A nanobody against a bacterial zinc finger protein

Target, a bacterial zinc finger protein: MGSESMLKEMVCITCPIGCHLTIRQDGEEIEVSGNTCPRGKQYAIAEMTHPTRMLTTTVVIKNAIYHQIPVISSAPIPFDKIEETMKLLKEVVVTAPVHEKDIIVKDIFGLGIDMIASRSMKRVD

Starting nanobody, numbered sequentially along the chain: QVQLQESGGGLVQAGGSLRLSCAASGNTSSIYGMGWYRQAPGKEREFVAAITRRGVTFYADSVKGRFTISRDNAKNTVYLQMNSLKPEDTAVYYCASNSGTYWGQGTQVTVSS

Predicted starting complex, target first:
Amino acid sequence: MGSESMLKEMVCITCPIGCHLTIRQDGEEIEVSGNTCPRGKQYAIAEMTHPTRMLTTTVVIKNAIYHQIPVISSAPIPFDKIEETMKLLKEVVVTAPVHEKDIIVKDIFGLGIDMIASRSMKRVD
Amino acid sequence: QVQLQESGGGLVQAGGSLRLSCAASGNTSSIYGMGWYRQAPGKEREFVAAITRRGVTFYADSVKGRFTISRDNAKNTVYLQMNSLKPEDTAVYYCASNSGTYWGQGTQVTVSS
Repeated sequence: MGSESMLKEMVCITCPIGCHLTIRQDGEEIEVSGNTCPRGKQYAIAEMTHPTRMLTTTVVIKNAIYHQIPVISSAPIPFDKIEETMKLLKEVVVTAPVHEKDIIVKDIFGLGIDMIASRSMKRVD
Repeated sequence: QVQLQESGGGLVQAGGSLRLSCAASGNTSSIYGMGWYRQAPGKEREFVAAITRRGVTFYADSVKGRFTISRDNAKNTVYLQMNSLKPEDTAVYYCASNSGTYWGQGTQVTVSS
């Protein structure tokens, strides 16, 4: 009765059913209810322990009409790696031409995630 | 087009130090960063450290304060100074450029207790 606990509700997005999940976290233990299948429980645990987000930003490009080109991550990046990823991307320089979906940075920090060009840019030099 | 050659691995006692080197050759003007990954038996490869052309450094949490990455731009070489080594640092260490676009062959580091 003296321990702090957390209660959270979310909707499972892993299948069309869209189960309403109730998550209770008591210390390090996570209890999930409301899931119709085991994937709902796995989804809730992942969201509570390792939040991730897709990253969109720009990197420097040379020999193009613009000085920067937009890039997007190939998969959601762990939230606690976003700042380091942005720091790395400020160091990246590419040279035109670049084609949409070209890999700009491969396998960032060993995460299995690439940064990909989200548009094409022609060489103007 | 880029070749990476690691050196400096070996056997060392826990608490000891080792210095790894990675020399790059070929089309080195395309390299914006170089770094190190490692793989222990039965484990997935993990990021260790990286340094960019302009000298910005990155470290995995498990090595911060113990490992230092540096570079010699004139030689296209990066160094990993590994201090206070622990048995869990035992792994094959791979040099990589541009976040894993190019890889070296690996050098074994073994830390005995």

All structures and changes in binding described here are computed predictions, not experimental observations.

1. The first candidate carries Y32F+T52P+F58L. In the starting nanobody, Y32 of CDR1 rests against target V92. In CDR2, T52 packs against target E91 and hydrogen-bonds to it, while F58 lies across target E84, K87, L88 and F109. Predicted affinity is far lower, and no reliable binding pose emerges. The substitutions remove two hydroxyl groups, constrain the CDR2 backbone with proline and shrink a broad aromatic surface. Any of these could be responsible, and the starting sequence remains the working design.

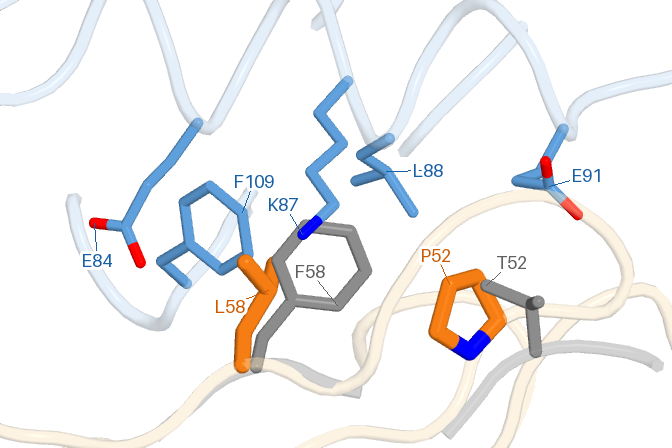
F58L and T52P are overlaid on the earlier pose near target E84, K87, L88, E91 and F109, with old side chains in gray, new ones in orange and target residues in blue. Here and below, any dashes link polar atoms that lie close in one sampled model; the discussion ignores those that don't recur across predictions.

2. F58R changes only the CDR2 phenylalanine that covers target E84, K87, L88 and F109. The substitution is computed to be strongly unfavorable and is dropped. The candidate cannot be placed on the target with confidence, so the reason must be inferred from the earlier complex. Although E84 offers a negative charge, L88 and F109 are nonpolar and K87 is positive, making this a poor setting for arginine.

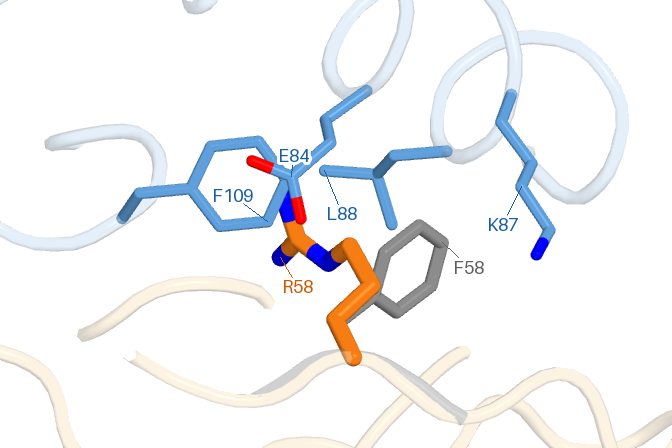
F58R is overlaid on the earlier pose beside target E84, K87, L88 and F109.

3. G100A adds a methyl group in CDR3, where the glycine only grazes target K106. Predicted affinity is much higher, and this candidate becomes the working design. A100 forms a backbone-to-backbone hydrogen bond with K106 and packs against target D107, while the neighboring binder residue S99 gains a hydrogen bond to the K106 backbone. Alanine has fewer backbone conformations available than glycine, so it plausibly holds the loop in a shape that pairs with the edge of the target strand. A small side chain can thus matter through the main-chain bonds it encourages.

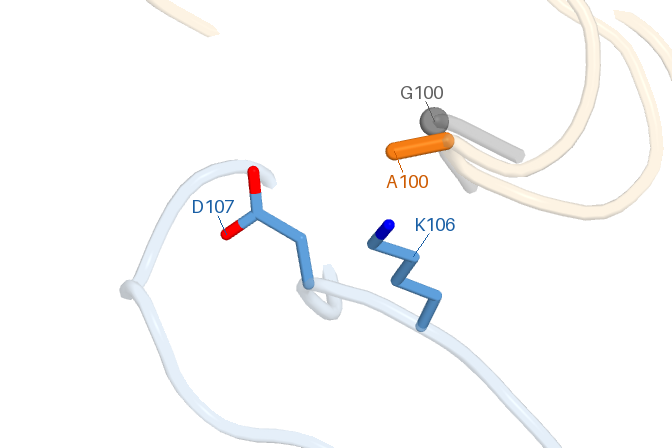
G100A is shown with target K106 and D107.

4. A100L enlarges the same residue, whose alanine bonds to the backbone of target K106 and touches D107. This is computed to be unfavorable, and alanine stays. L100 still contacts D107, but its backbone hydrogen bond is gone. The larger side chain may displace the loop enough to break the pairing, and an aspartate offers little hydrophobic surface in return.

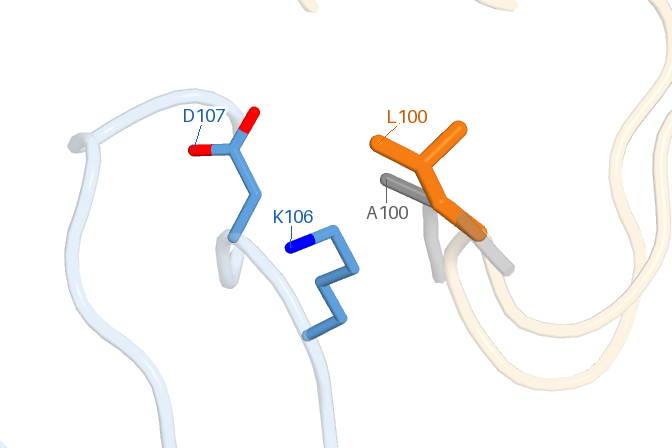
A100L is shown with target K106 and D107.

5. Y32H puts a smaller aromatic ring in place of the CDR1 tyrosine that leans on target V92. Predicted affinity is far lower, so the working design keeps tyrosine. H32 still touches V92, and the contacts alone do not explain the loss. Histidine is shorter and more polar, and it may cover this nonpolar part of the target less effectively.

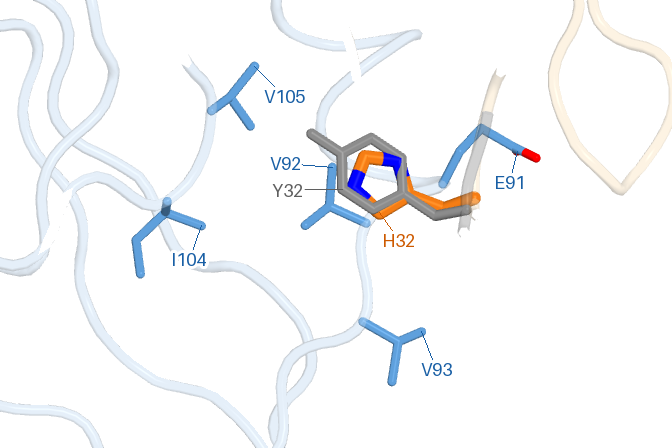
Y32H is shown with target E91, V92, V93, I104 and V105.

6. R54H+F58D+S99A spans two binder loops. R54 in CDR2 forms a salt bridge with target E91, F58 covers target K87, L88 and F109, and S99 in CDR3 hydrogen-bonds to the backbone of target K106 and D107. The combination is computed to be highly unfavorable and is set aside, with no dependable pose. Histidine lacks the reach and steady charge of arginine, aspartate brings a charge to a largely nonpolar patch, and alanine has no hydroxyl. Their separate costs cannot be told apart.

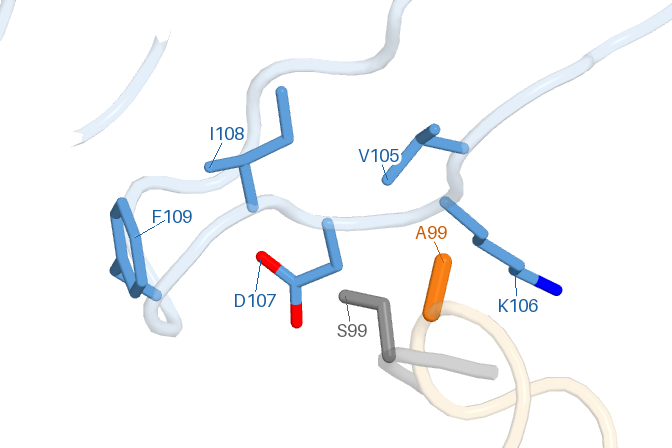
S99A is overlaid on the earlier pose near target V105, K106, D107, I108 and F109.

7. In Y32I+T52S+R54K, the substitutions fall on the tyrosine beside target V92 and on the two CDR2 residues that hold target E91, T52 by a hydrogen bond and R54 by a salt bridge. Predicted affinity is much lower, the model settles on no convincing complex, and the working design stands. Serine keeps a hydroxyl and lysine a positive charge, but both offer less packing surface than the residues they replace. The loss could arise there or from removing the ring at position 32, which is sensitive even when changed alone.

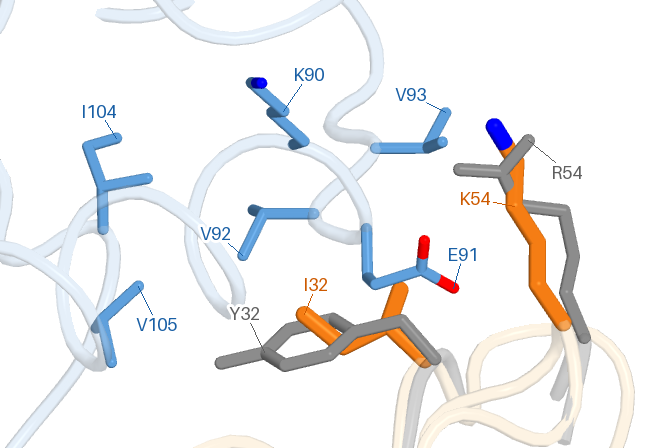
Y32I and R54K are overlaid on the earlier pose near target K90, E91, V92, I104 and V105.

8. S99L replaces the CDR3 serine that hydrogen-bonds to the backbone of target K106 and D107. Predicted affinity is essentially unchanged, and the substitution is not carried forward. L99 gives up those bonds and instead packs against target L88, V105 and I108. The new hydrophobic contacts appear to offset the lost polar ones, so quite different interactions can be worth about the same at one position.

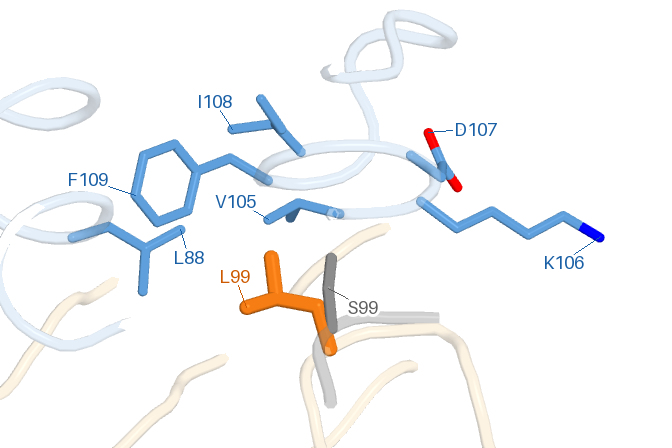
S99L is shown with target L88, V105, K106, D107 and I108.

9. S99N exchanges that serine, with its bonds to the target K106 and D107 backbone, for a longer polar residue. The change is computed to be strongly unfavorable, and serine remains. N99 hydrogen-bonds to the backbone of target I104 and packs against I104 and V105, while binder A100 loses its backbone bond to K106. Size alone is an unlikely cause, since leucine is tolerated. More probably the amide draws the loop toward a different partner and disturbs its pairing with the strand.

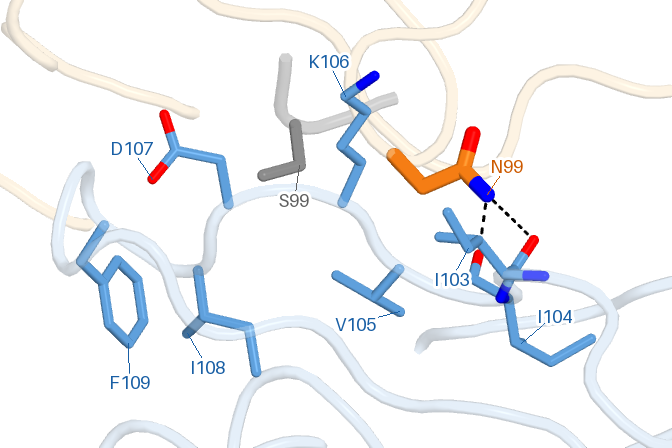
S99N is shown with target I104, V105, K106 and D107.

10. T57G removes the side chain of a CDR2 residue that makes only glancing contact with target K87. Predicted affinity is far lower, with no trustworthy pose, and threonine is retained. So faint a contact does not account for the result. Threonine favors extended backbone, and glycine may loosen the segment that presents binder V56 and F58 to the target.

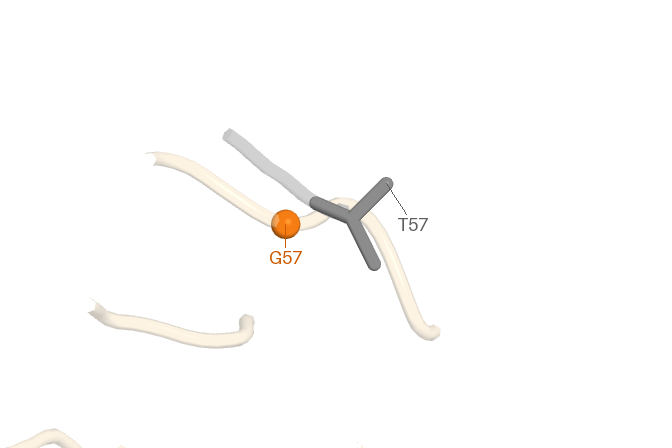
T57G is shown with no target residue close enough to be drawn.

11. Y32R places a long, charged side chain where the binder's tyrosine meets target V92. It is computed to be very unfavorable and is not kept. No confident structure of the complex results. Together with Y32H, this suggests that the site prefers a large, uncharged ring, and that the nearby negative charge of target E91 is not enough to make arginine suitable.

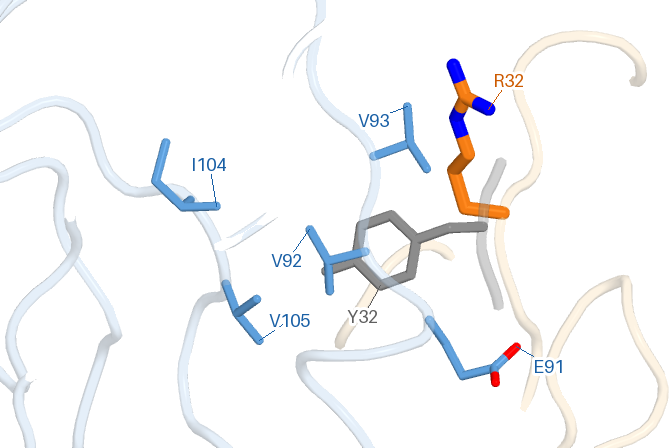
Y32R is shown with target E91, V92, V93, I104 and V105.

12. The next candidate is T28I+S99G+T101L. T28 in CDR1 has no consistent contact with the target. In CDR3, S99 bonds to the backbone of target K106 and D107, and T101 just brushes K106. Predicted affinity is higher, and all three substitutions enter the working design. I28 still makes no steady contact, G99 lightly touches target V105 and K106, and L101 packs against target I103 and K106. Elsewhere in the binder, N98 gains a backbone-to-backbone hydrogen bond with K106, and Y32 now touches V105 and hydrogen-bonds to the backbone of target I104. Glycine may let the loop settle along the strand while leucine covers nonpolar surface, but no substitution can be credited individually.

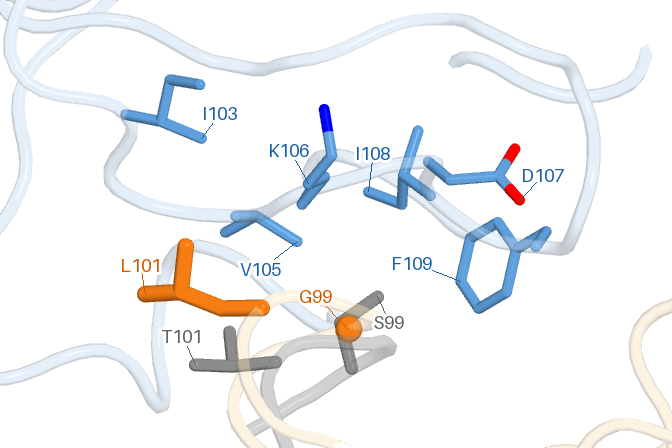
S99G and T101L are shown with target I103, V105, K106 and D107.

13. V56I lengthens a CDR2 side chain that lies against target K87 and E91. The computed effect is about neutral, and the working design keeps valine. I56 contacts the same two residues. Both side chains are branched and nonpolar and can rest on the hydrocarbon portions of lysine and glutamate, so the extra carbon probably buries little more surface.

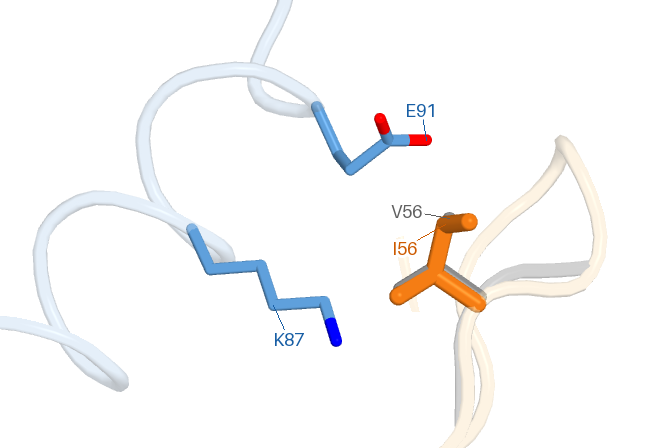
V56I is shown with target K87 and E91.

14. F58W enlarges the binder ring that sits on target K87, L88 and F109. Predicted affinity is lower, and phenylalanine stays. W58 keeps these contacts and also reaches target E84, so a wider footprint is not necessarily a better one. The indole may fit less snugly against L88 and F109. It is less damaging than arginine was in the starting design, consistent with a site that prefers an aromatic ring of moderate size.

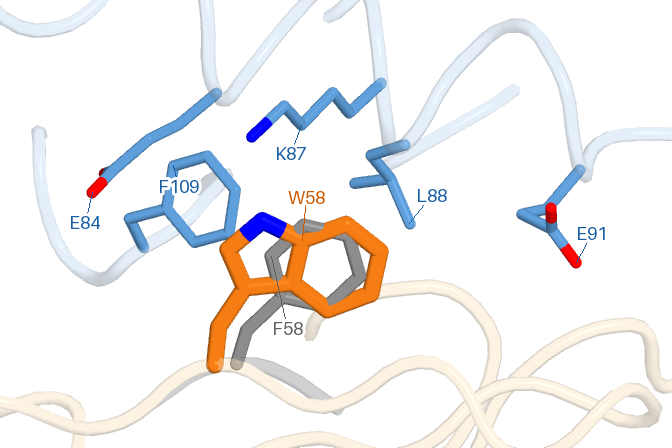
F58W is shown with target E84, K87, L88, E91 and F109.

15. V56N+G99R+A100G alters the valine against target K87 and E91, the glycine that skims target V105 and K106, and the alanine paired with the K106 backbone. The set is computed to be highly unfavorable and is discarded, with no reliable pose. Reversing the earlier G100A is a likely contributor. Arginine also brings bulk and positive charge near K106, and asparagine replaces a nonpolar contact, so the cause remains uncertain.

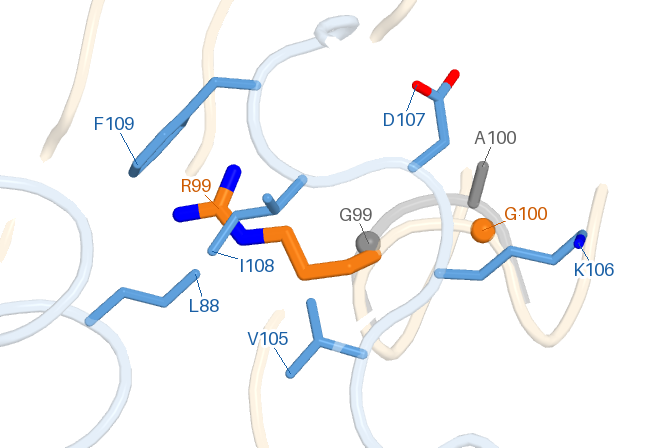
G99R and A100G are overlaid on the earlier pose near target L88, V105, K106, D107 and I108.

16. Y32I+N98G+G99K changes the binder residues along target I104 to K106. Y32 packs against target V92 and V105 and bonds to the I104 backbone, N98 in CDR3 pairs with the K106 backbone, and G99 lightly touches V105 and K106. Predicted affinity is much lower, no pose is well supported, and the working design is unchanged. Isoleucine has neither the ring nor the hydroxyl of tyrosine. Glycine could still make the backbone bond at position 98 but may leave the loop too flexible, while lysine may be crowded or repelled at 99. These explanations cannot be separated.

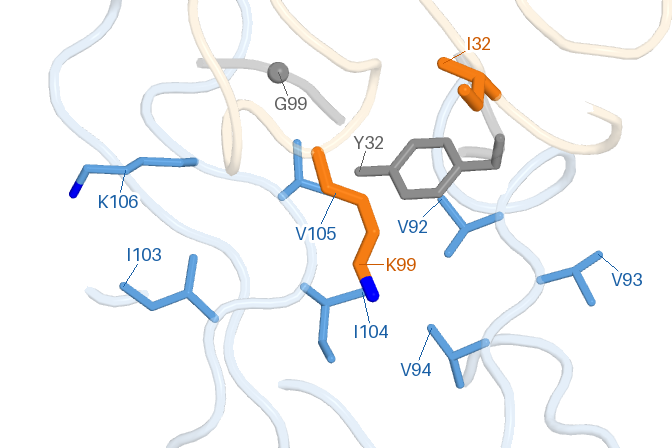
Y32I and G99K are overlaid on the earlier pose near target V92, I104, V105 and K106.

17. G33V adds a branched side chain in CDR1, at a glycine with no consistent target contact. The substitution is computed to be favorable and joins the working design. V33 packs against target L88, while the adjacent Y32 gains packing with target V94 and I104 and loses its contact with V105. Valine probably fills a gap beside L88 and may also steady the backbone that positions the tyrosine.

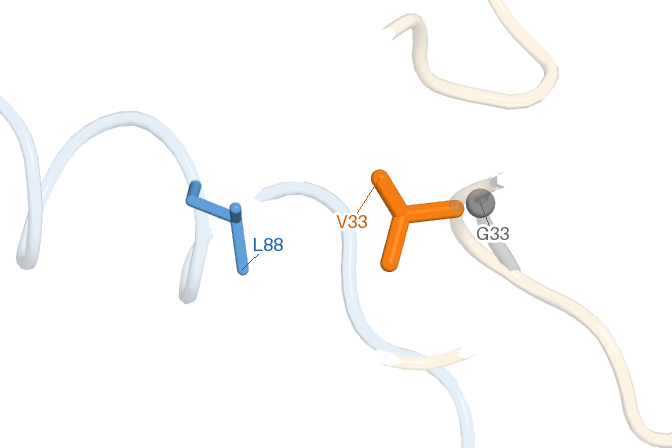
G33V is shown with target L88.

The best design overall is candidate 17, which carries T28I+G33V+S99G+G100A+T101L. Its predicted affinity is far higher than that of the starting nanobody, and its interface is modelled with confidence.

Final sequence: QVQLQESGGGLVQAGGSLRLSCAASGNISSIYVMGWYRQAPGKEREFVAAITRRGVTFYADSVKGRFTISRDNAKNTVYLQMNSLKPEDTAVYYCASNGALYWGQGTQVTVSS

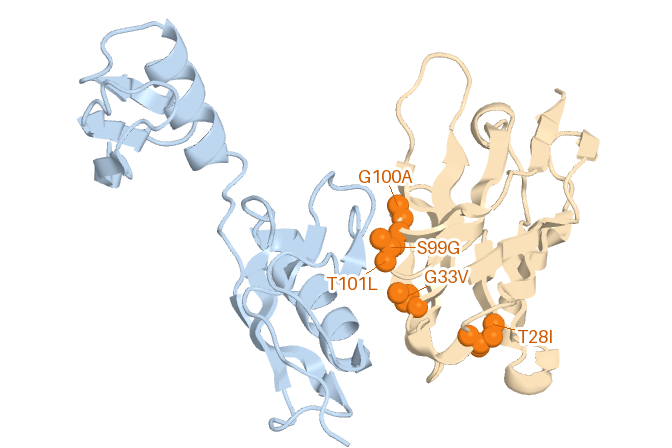
The whole final complex is shown with the target in pale blue, the binder in pale orange and the side chains that differ from the start as orange spheres.

The predictions favor a binder that engages both the target helix running from E84 to E91 and the strand at I104 to K106. On the helix side, they favor phenylalanine at binder position 58 against target K87, L88 and F109, valine at 33 against L88, and valine or isoleucine at 56. Binder T52 and R54 hold target E91 with a hydrogen bond and a salt bridge, although neither is tested alone. The framework also contributes in the final model: F47 packs against target F109, Y37 bonds to the backbone of target D107, and R45 forms a salt bridge with D107.

On the strand side, the predictions favor tyrosine at binder position 32, covering target V92, V94 and I104 and bonding to the I104 backbone. CDR3 does best when the main chain at 98 and 100 pairs with target K106. Alanine suits position 100, and glycine at 99 and leucine at 101 are favored as part of a combination. The choices to avoid, by these predictions, are histidine or arginine at 32, arginine or tryptophan at 58, asparagine at 99, leucine at 100, and glycine at 57 or 100.